# Fitting a minibinder to a UspA domain-containing protein

An exposed strand edge offers backbone hydrogen bonds, while greasy side chains nearby need cover and charged ones need water or a partner. A binder must reconcile these demands at this site on a UspA domain-containing protein. No experiment stands behind the structures or binding outcomes here; all are computed predictions.

Target sequence: MTVLVGYVNNPAGHAALDAGIAQAKKDGKELVVVNASRSAQRSDSYRLGEGELKSVNNYLSRADVEFRVLTLGSEYDPAEQILDTATEVGAELIVLGTRKRTPVGKFLLGSTIQKVILDAEARVLCVKAAH

Starting minibinder, 94 residues: MKVLKVYPPVIEFLSDNYEAEIRRIALEGDDGRELARIEMYLVDVHTGRKRFIKQQNFPYGPDDPRFRSGAINFITEGMDEMAAIAAAEDAAAQ

Structure prediction before any mutation:
Amino acid sequence: MTVLVGYVNNPAGHAALDAGIAQAKKDGKELVVVNASRSAQRSDSYRLGEGELKSVNNYLSRADVEFRVLTLGSEYDPAEQILDTATEVGAELIVLGTRKRTPVGKFLLGSTIQKVILDAEARVLCVKAAH
Amino acid sequence: MKVLKVYPPVIEFLSDNYEAEIRRIALEGDDGRELARIEMYLVDVHTGRKRFIKQQNFPYGPDDPRFRSGAINFITEGMDEMAAIAAAEDAAAQ
Repeated sequence: MTVLVGYVNNPAGHAALDAGIAQAKKDGKELVVVNASRSAQRSDSYRLGEGELKSVNNYLSRADVEFRVLTLGSEYDPAEQILDTATEVGAELIVLGTRKRTPVGKFLLGSTIQKVILDAEARVLCVKAAH
Repeated sequence: MKVLKVYPPVIEFLSDNYEAEIRRIALEGDDGRELARIEMYLVDVHTGRKRFIKQQNFPYGPDDPRFRSGAINFITEGMDEMAAIAAAEDAAAQ
């Protein structure tokens, strides 16, 4: 029984991580944290570097939750990476961060979130950055 | 019209008091074609009470690009509507 978080190191990703931790603890489930990026190349801004990976692992180790962190270097779409991993680990919940930005408060859904919410076979929880 | 499948919901937090619930439903039309429906509800997170906001049937199956783009537009507009409702009700409660 697994909660999956699609994580990047930005405010929306941090909100998704915290929401995922809270859900996994509430339900007594394992947390799988997936860092999915479009490119396996080191310069991708969404890909976690070694220091960022260490920091995420340290944060999770203090959160009193069973967890795994997966850094998926893939040539294909991040949404497909998230969806495939959710199937492989048997995730019942996918948690994603969303960034709401418009001059009039209009919701903005990134292409990854759009694909996940249309194609997921698990529950999807979308959270906004705390700030 | 016949329900073929109700997918697990998509939940979007709107505020401390409200969340949006989006339901995706696969349907079979009277002619046997697969269709899709999106339903949107505003949920009071403290009571669990759900308020129906809107729904739309799409004359396409889930994989059709016309459904996918139309569904995203419909969801985005509904989210904007619900966010406005939640903001107004949160302000009134203060």

Binder residues P9 to F13 run along target V124 to C126, pairing backbone to backbone. A binder helix lies against target F107, I117 and L118. The starting design serves as the first running best.

## Step 1

Does E to D at position 12, with M to L at position 79, improve or worsen binding?

It improves predicted binding, and both changes are carried forward. On the pairing strand, the shorter D12 leaves target F107, stays against C126 and forms a salt bridge with K128. Binder F13 gains a backbone hydrogen bond to that lysine. On the helix, L79 reaches target L109 as well as F107. Charge pairing, nonpolar contact or both could be responsible.

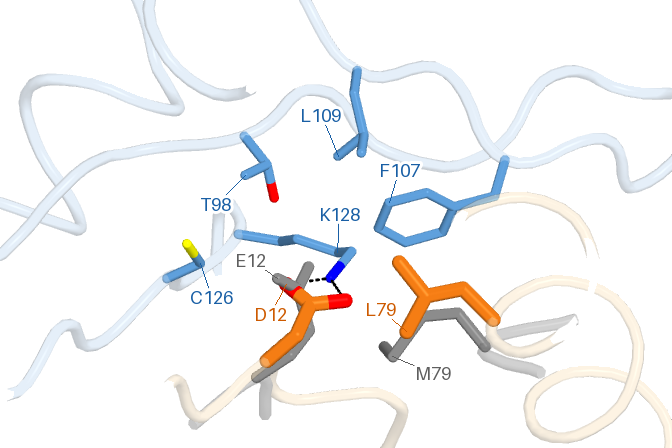
E to D at position 12 and M to L at position 79, with old side chains gray, new ones orange, and target residues including F107, L109 and K128 blue. The close-ups each come from a single predicted structure, whose polar contacts are dashed; the text goes by what most predictions agree on, which may be fewer bonds.

## Step 2

Does the variant with A to F at position 36 gain or lose affinity?

Neither; predicted affinity is about the same, and the running best stands. Neither side chain at this strand position makes lasting contact with the target, so the added ring probably has little to offer.

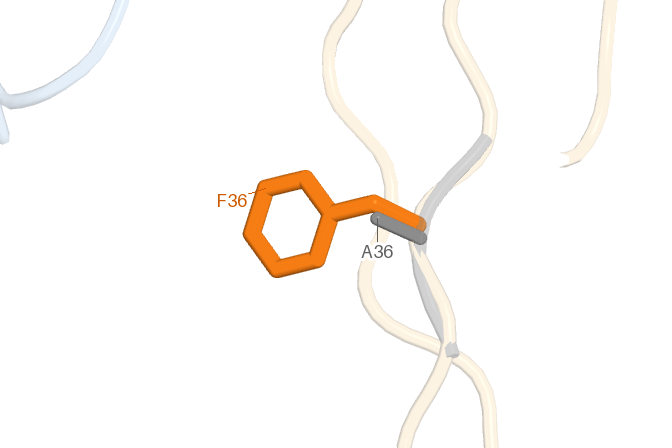
A to F at position 36, with no target residue near enough to draw.

## Step 3

How should V to A at position 10, with I to M at position 11, rank against the running best?

Level with it in predicted binding, so neither change is kept. A10 still touches target I117 and V124. M11 loses contact with target L125 but retains backbone bonds to V124 and C126, while binder D12 loses its bridge to target K128. Preserved strand pairing may explain the tolerance.

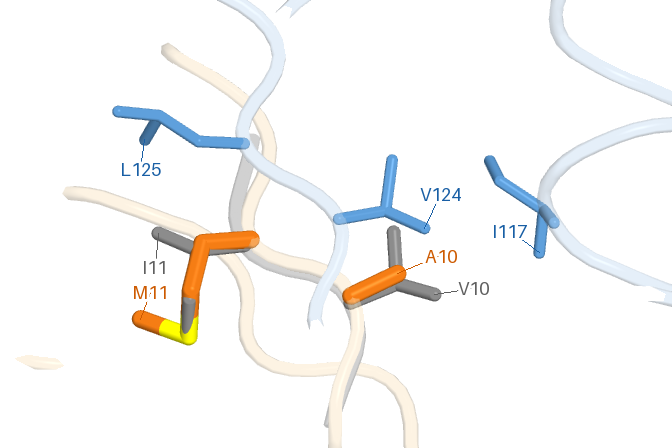
V to A at position 10 and I to M at position 11, near target I117, V124 and L125.

## Step 4

Is F to V at position 13 likely to harm binding?

No, it is predicted to help, and V13 joins the running best. Valine gives up the ring's contacts with target L125 and V127 while keeping backbone bonds to C126 and K128. Lost contacts do not explain a gain, though valine's preference for strand conformations may contribute.

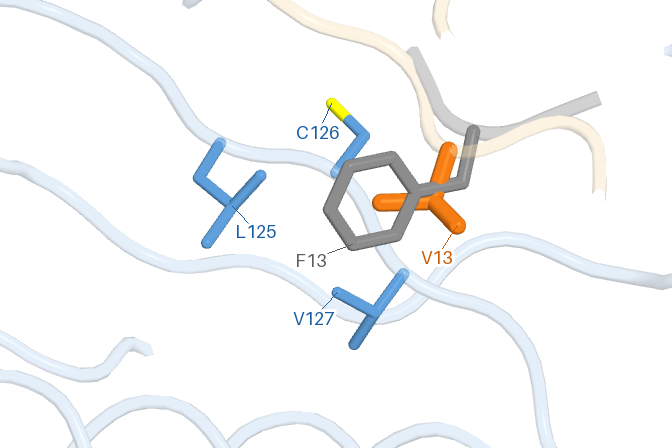
F to V at position 13, beside target L125, C126 and V127.

## Step 5

What is the verdict on A to F at position 36, now with V13 present?

Indifferent: predicted binding hardly moves, and A36 stays. The ring again finds no stable partner. Binder R24 and I72 lose contact with target I117 at no evident cost.

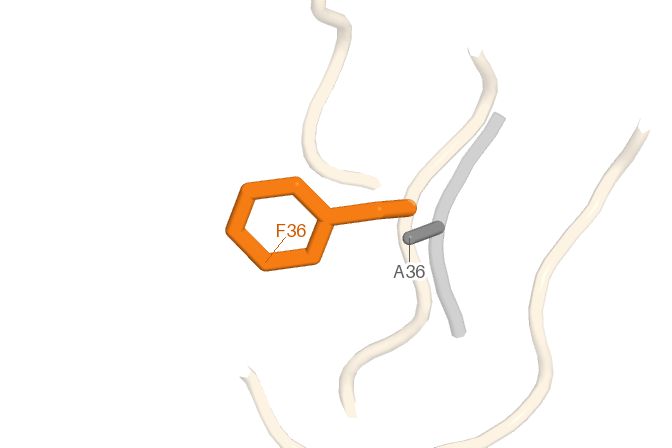
A to F at position 36, with no target residue in drawing range.

## Step 6

Does V to E at position 13, with L to F at position 79, improve or worsen binding?

It worsens predicted binding, and both are dropped. E13 keeps the backbone bonds and adds contact with target V127, while F79 meets target F107 as leucine does. The contacts show no clear cause. Glutamate may suit the strand less well, or the ring may fit awkwardly.

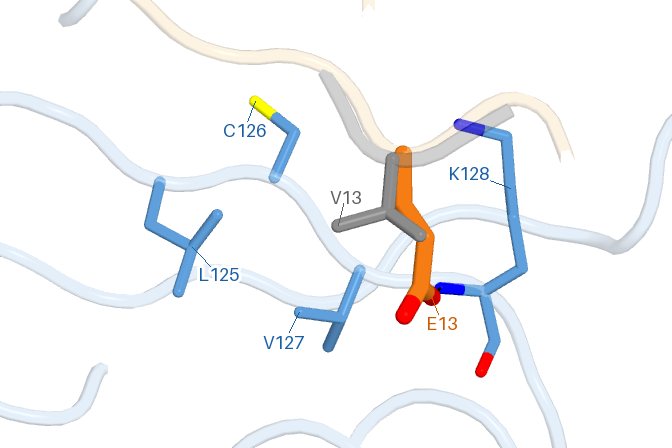
V to E at position 13, alongside target L125 to K128.

## Step 7

Does the variant with L to F at position 14 and D to E at position 80 gain or lose affinity?

Neither, as modelled, so the running best holds. L14 only grazes target R101, and F14 has no consistent contact. On the helix, E80 loses aspartate's bridge to target R101 and contact with K106, but keeps the bond to the F107 backbone and rests against that residue. Binder L79 regains target L109, so gains may offset losses.

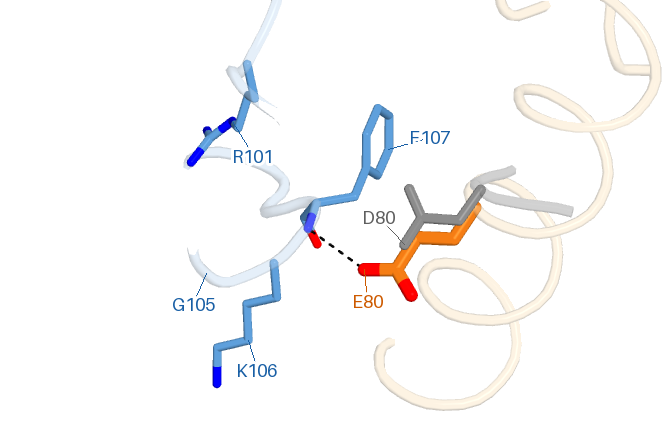
D to E at position 80, near target R101, K106 and F107.

## Step 8

Where should R to V at position 68, with L to Y at position 79, rank against the running best?

Far below it in predicted binding; neither is kept. On the helix, R68 lies against target L118 and forms a salt bridge with D119, whereas the short, uncharged valine only brushes L118. Y79 touches target L109 as well as F107, but binder D80 loses its bond to the F107 backbone, and binder R24 and I72 leave target I117. Either change could drive the decline.

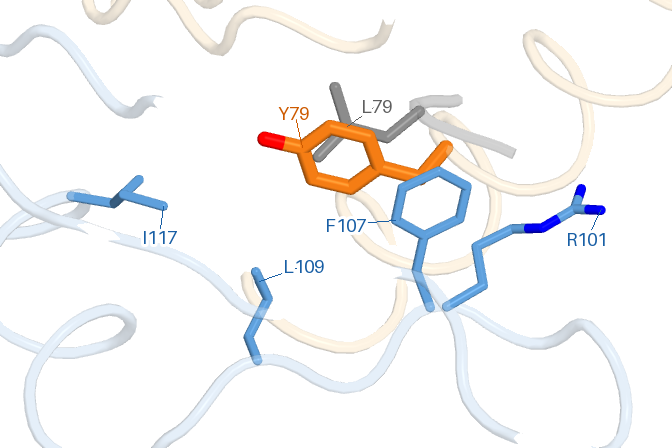
L to Y at position 79, among target R101, F107, L109 and I117.

## Step 9

Is I to E at position 75 likely to harm binding?

Yes, the predicted harm is large, and I75 stays. This helix residue sits against target I117. With glutamate, the binder cannot be placed reliably, so the new contacts are unknown. A plausible cause is the cost of stripping water from a charge beside a nonpolar patch.

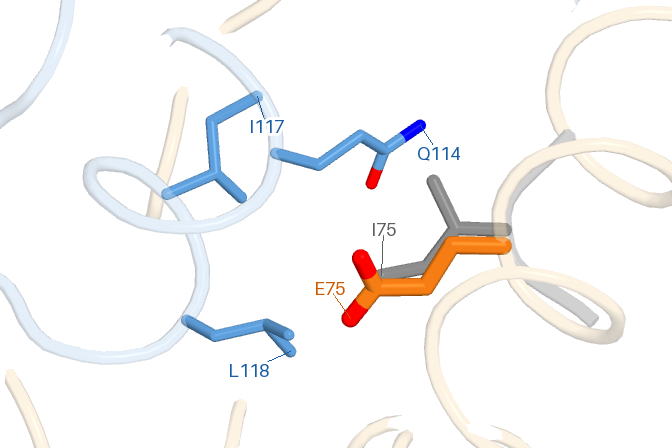
I to E at position 75, near target Q114, I117 and L118.

## Step 10

What is the verdict on A to L at position 26 with A to F at position 36?

Indifferent: no real shift in binding is predicted, and both alanines remain. Strand position 26 makes no lasting target contact either way, and F36 merely skims target L118. The extra bulk seems to cover little of the target.

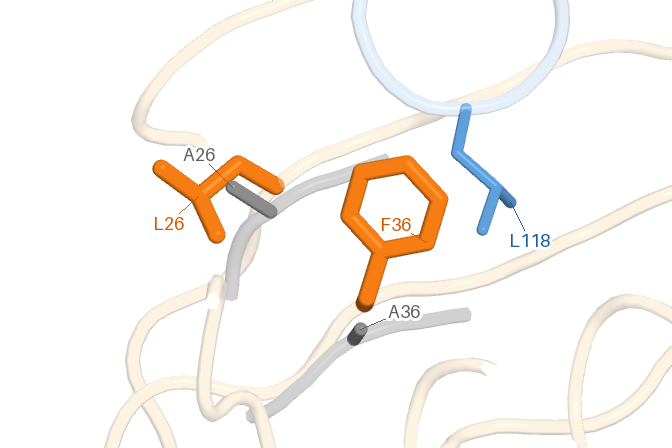
A to L at position 26 and A to F at position 36, with target L118.

## Step 11

Does R to E at position 24, with D to A at position 80, improve or worsen binding?

Neither; the prediction is neutral, and the running best stands. From its strand, R24 donates hydrogen bonds to the backbone of target I117, L118 and A120, whereas E24 only touches L118. A80 gives up aspartate's links to target R101, K106 and F107. The contacts leave this tolerance unexplained, although exposed polar groups often do nearly as well bonding to water.

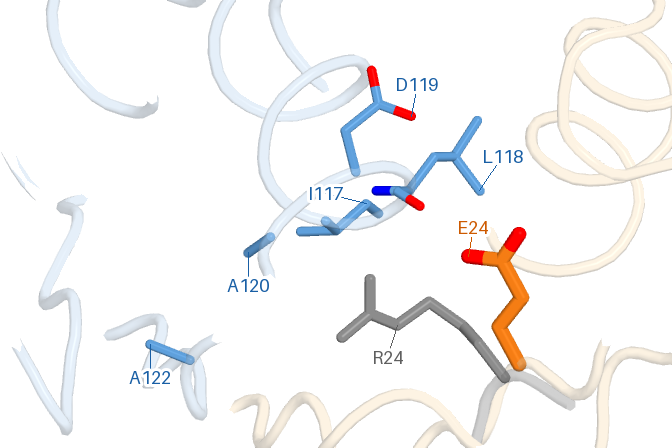
R to E at position 24, near target I117, L118 and A120.

## Step 12

Does the variant with T to V at position 76 and D to N at position 80 gain or lose affinity?

Neither; computed affinity is essentially unchanged, and neither is adopted. Helix position 76 trades target F107 for L109. N80 loses the bridge to target R101 but still touches K106 and bonds to the F107 backbone, again suggesting that the charge is dispensable.

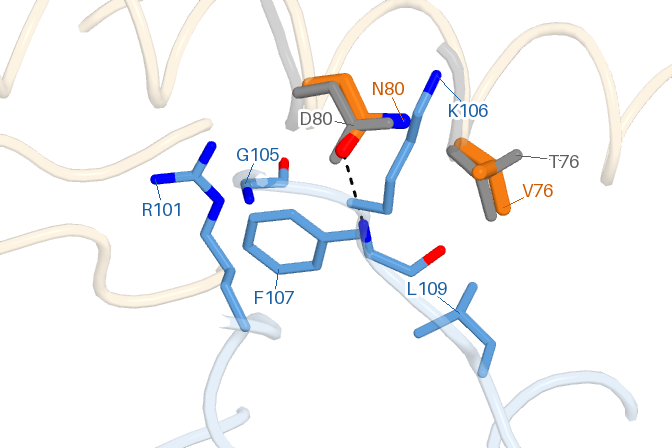
T to V at position 76 and D to N at position 80, near target R101, K106, F107 and L109.

## Step 13

How should K to R at position 5, with R to M at position 68, rank against the running best?

Level with it in modelled binding, so nothing is carried forward. On the first strand, R5 preserves the salt bridge to target E121. M68 loses the bridge to target D119 but lies along Q114, K115 and L118, and binder F67 and A71 also reach that leucine. Added nonpolar contact may make up for the lost charge pair.

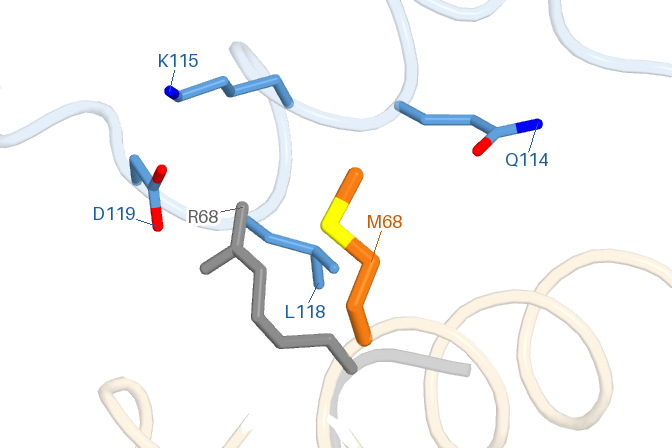
R to M at position 68, beside target Q114, K115, L118 and D119.

## Step 14

Is Y to R at position 7 likely to harm binding?

No, it is predicted to be neutral, and Y7 stays. In this loop, tyrosine leans on target E121. Arginine forms a salt bridge with it, touches target D119 and bonds to the L118 backbone. Binder R24 loses its own bond to that backbone while gaining one to target A122, so the interactions may simply be redistributed.

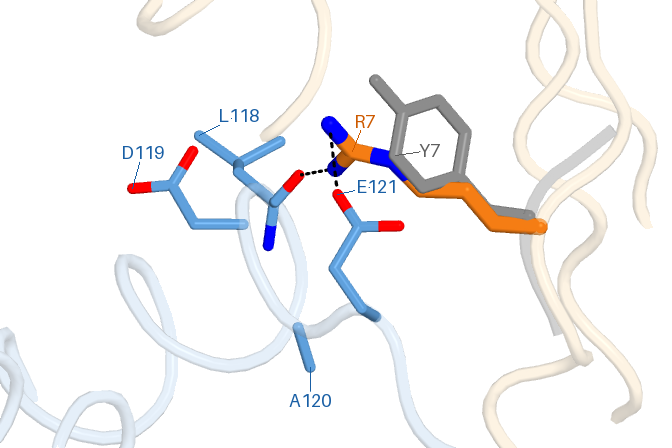
Y to R at position 7, near target L118 to E121.

## Step 15

What is the verdict on Y to S at position 7 with D to N at position 80?

Indifferent: expected binding is similar, and the running best holds. The small serine loses target E121, and N80 again gives up target R101 while retaining K106 and F107. Neither lost interaction appears essential.

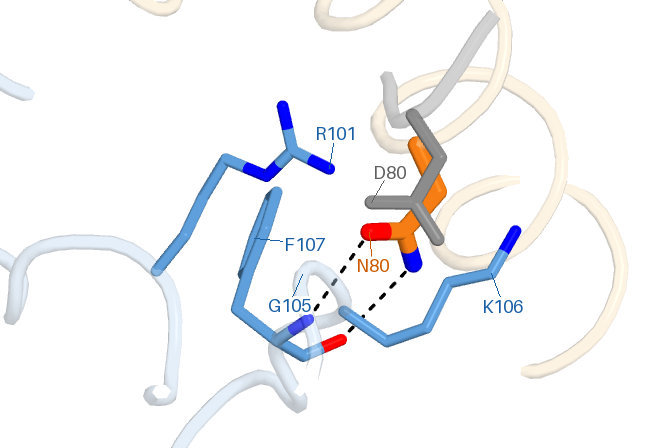
D to N at position 80, near target R101, K106 and F107.

## Step 16

Does L to I at position 79 improve or worsen binding?

Neither; predicted binding is about equal, and L79 stays. Isoleucine, which branches closer to the backbone, loses steady contact with target F107. That particular contact therefore seems dispensable.

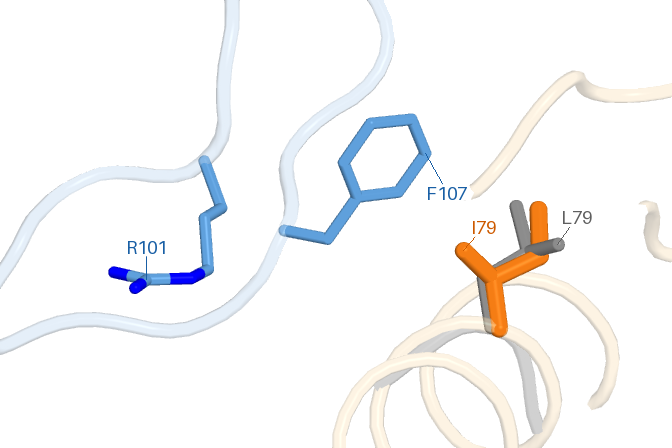
L to I at position 79, with target R101 and F107.

## Step 17

Does the variant with R to K at position 24 and L to Y at position 79 gain or lose affinity?

It loses predicted affinity and is set aside. K24 keeps the hydrogen bonds to the target backbone, but it and binder I72 no longer nestle against target I117. Y79 again adds target L109. Since position 24 tolerates glutamate in step 11, the bulky tyrosine is the likelier cause, though it is never tested alone.

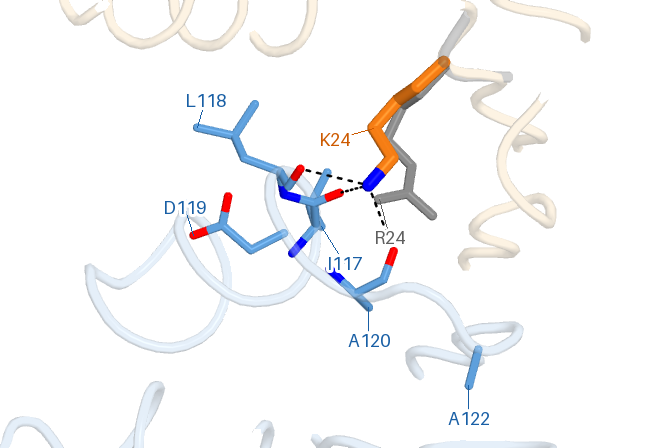
R to K at position 24, near target I117, L118 and A120.

## What the predictions favor

The best design overall comes from step 4 and ranks far above the start in predicted binding, with a confidently modelled interface. It carries E to D at position 12, F to V at position 13 and M to L at position 79.

Final sequence: MKVLKVYPPVIDVLSDNYEAEIRRIALEGDDGRELARIEMYLVDVHTGRKRFIKQQNFPYGPDDPRFRSGAINFITEGLDEMAAIAAAEDAAAQ

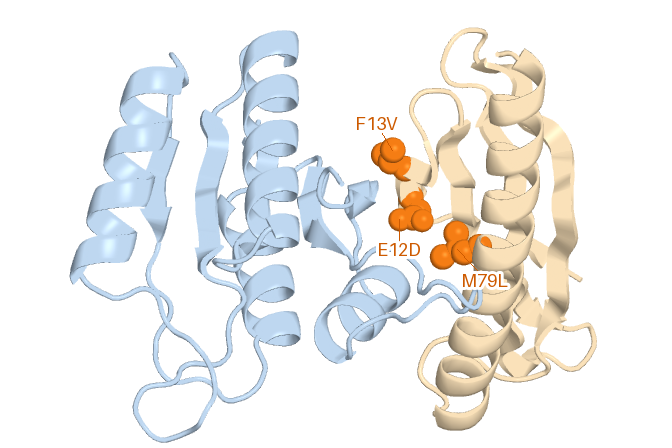
The final complex, with the target pale blue, the binder pale orange and side chains that differ from the start as orange spheres.

The predictions favor a binder whose positions 9 to 13 pair with the target's strand edge, with valine over phenylalanine at 13. Aspartate at 12, near target K128 and R101, is favored together with leucine at 79, though their separate contributions are unknown.

On the binder helix, they favor a nonpolar side chain at 75 against target I117, a long one such as arginine or methionine at 68 over target L118, and leucine or isoleucine at 79. Binder positions 7 and 80 are permissive, and extra bulk at 26 or 36 brings no evident benefit. The predictions argue most directly against glutamate at 75. From paired changes only, they also caution against valine at 68, glutamate at 13 and aromatic rings at 79.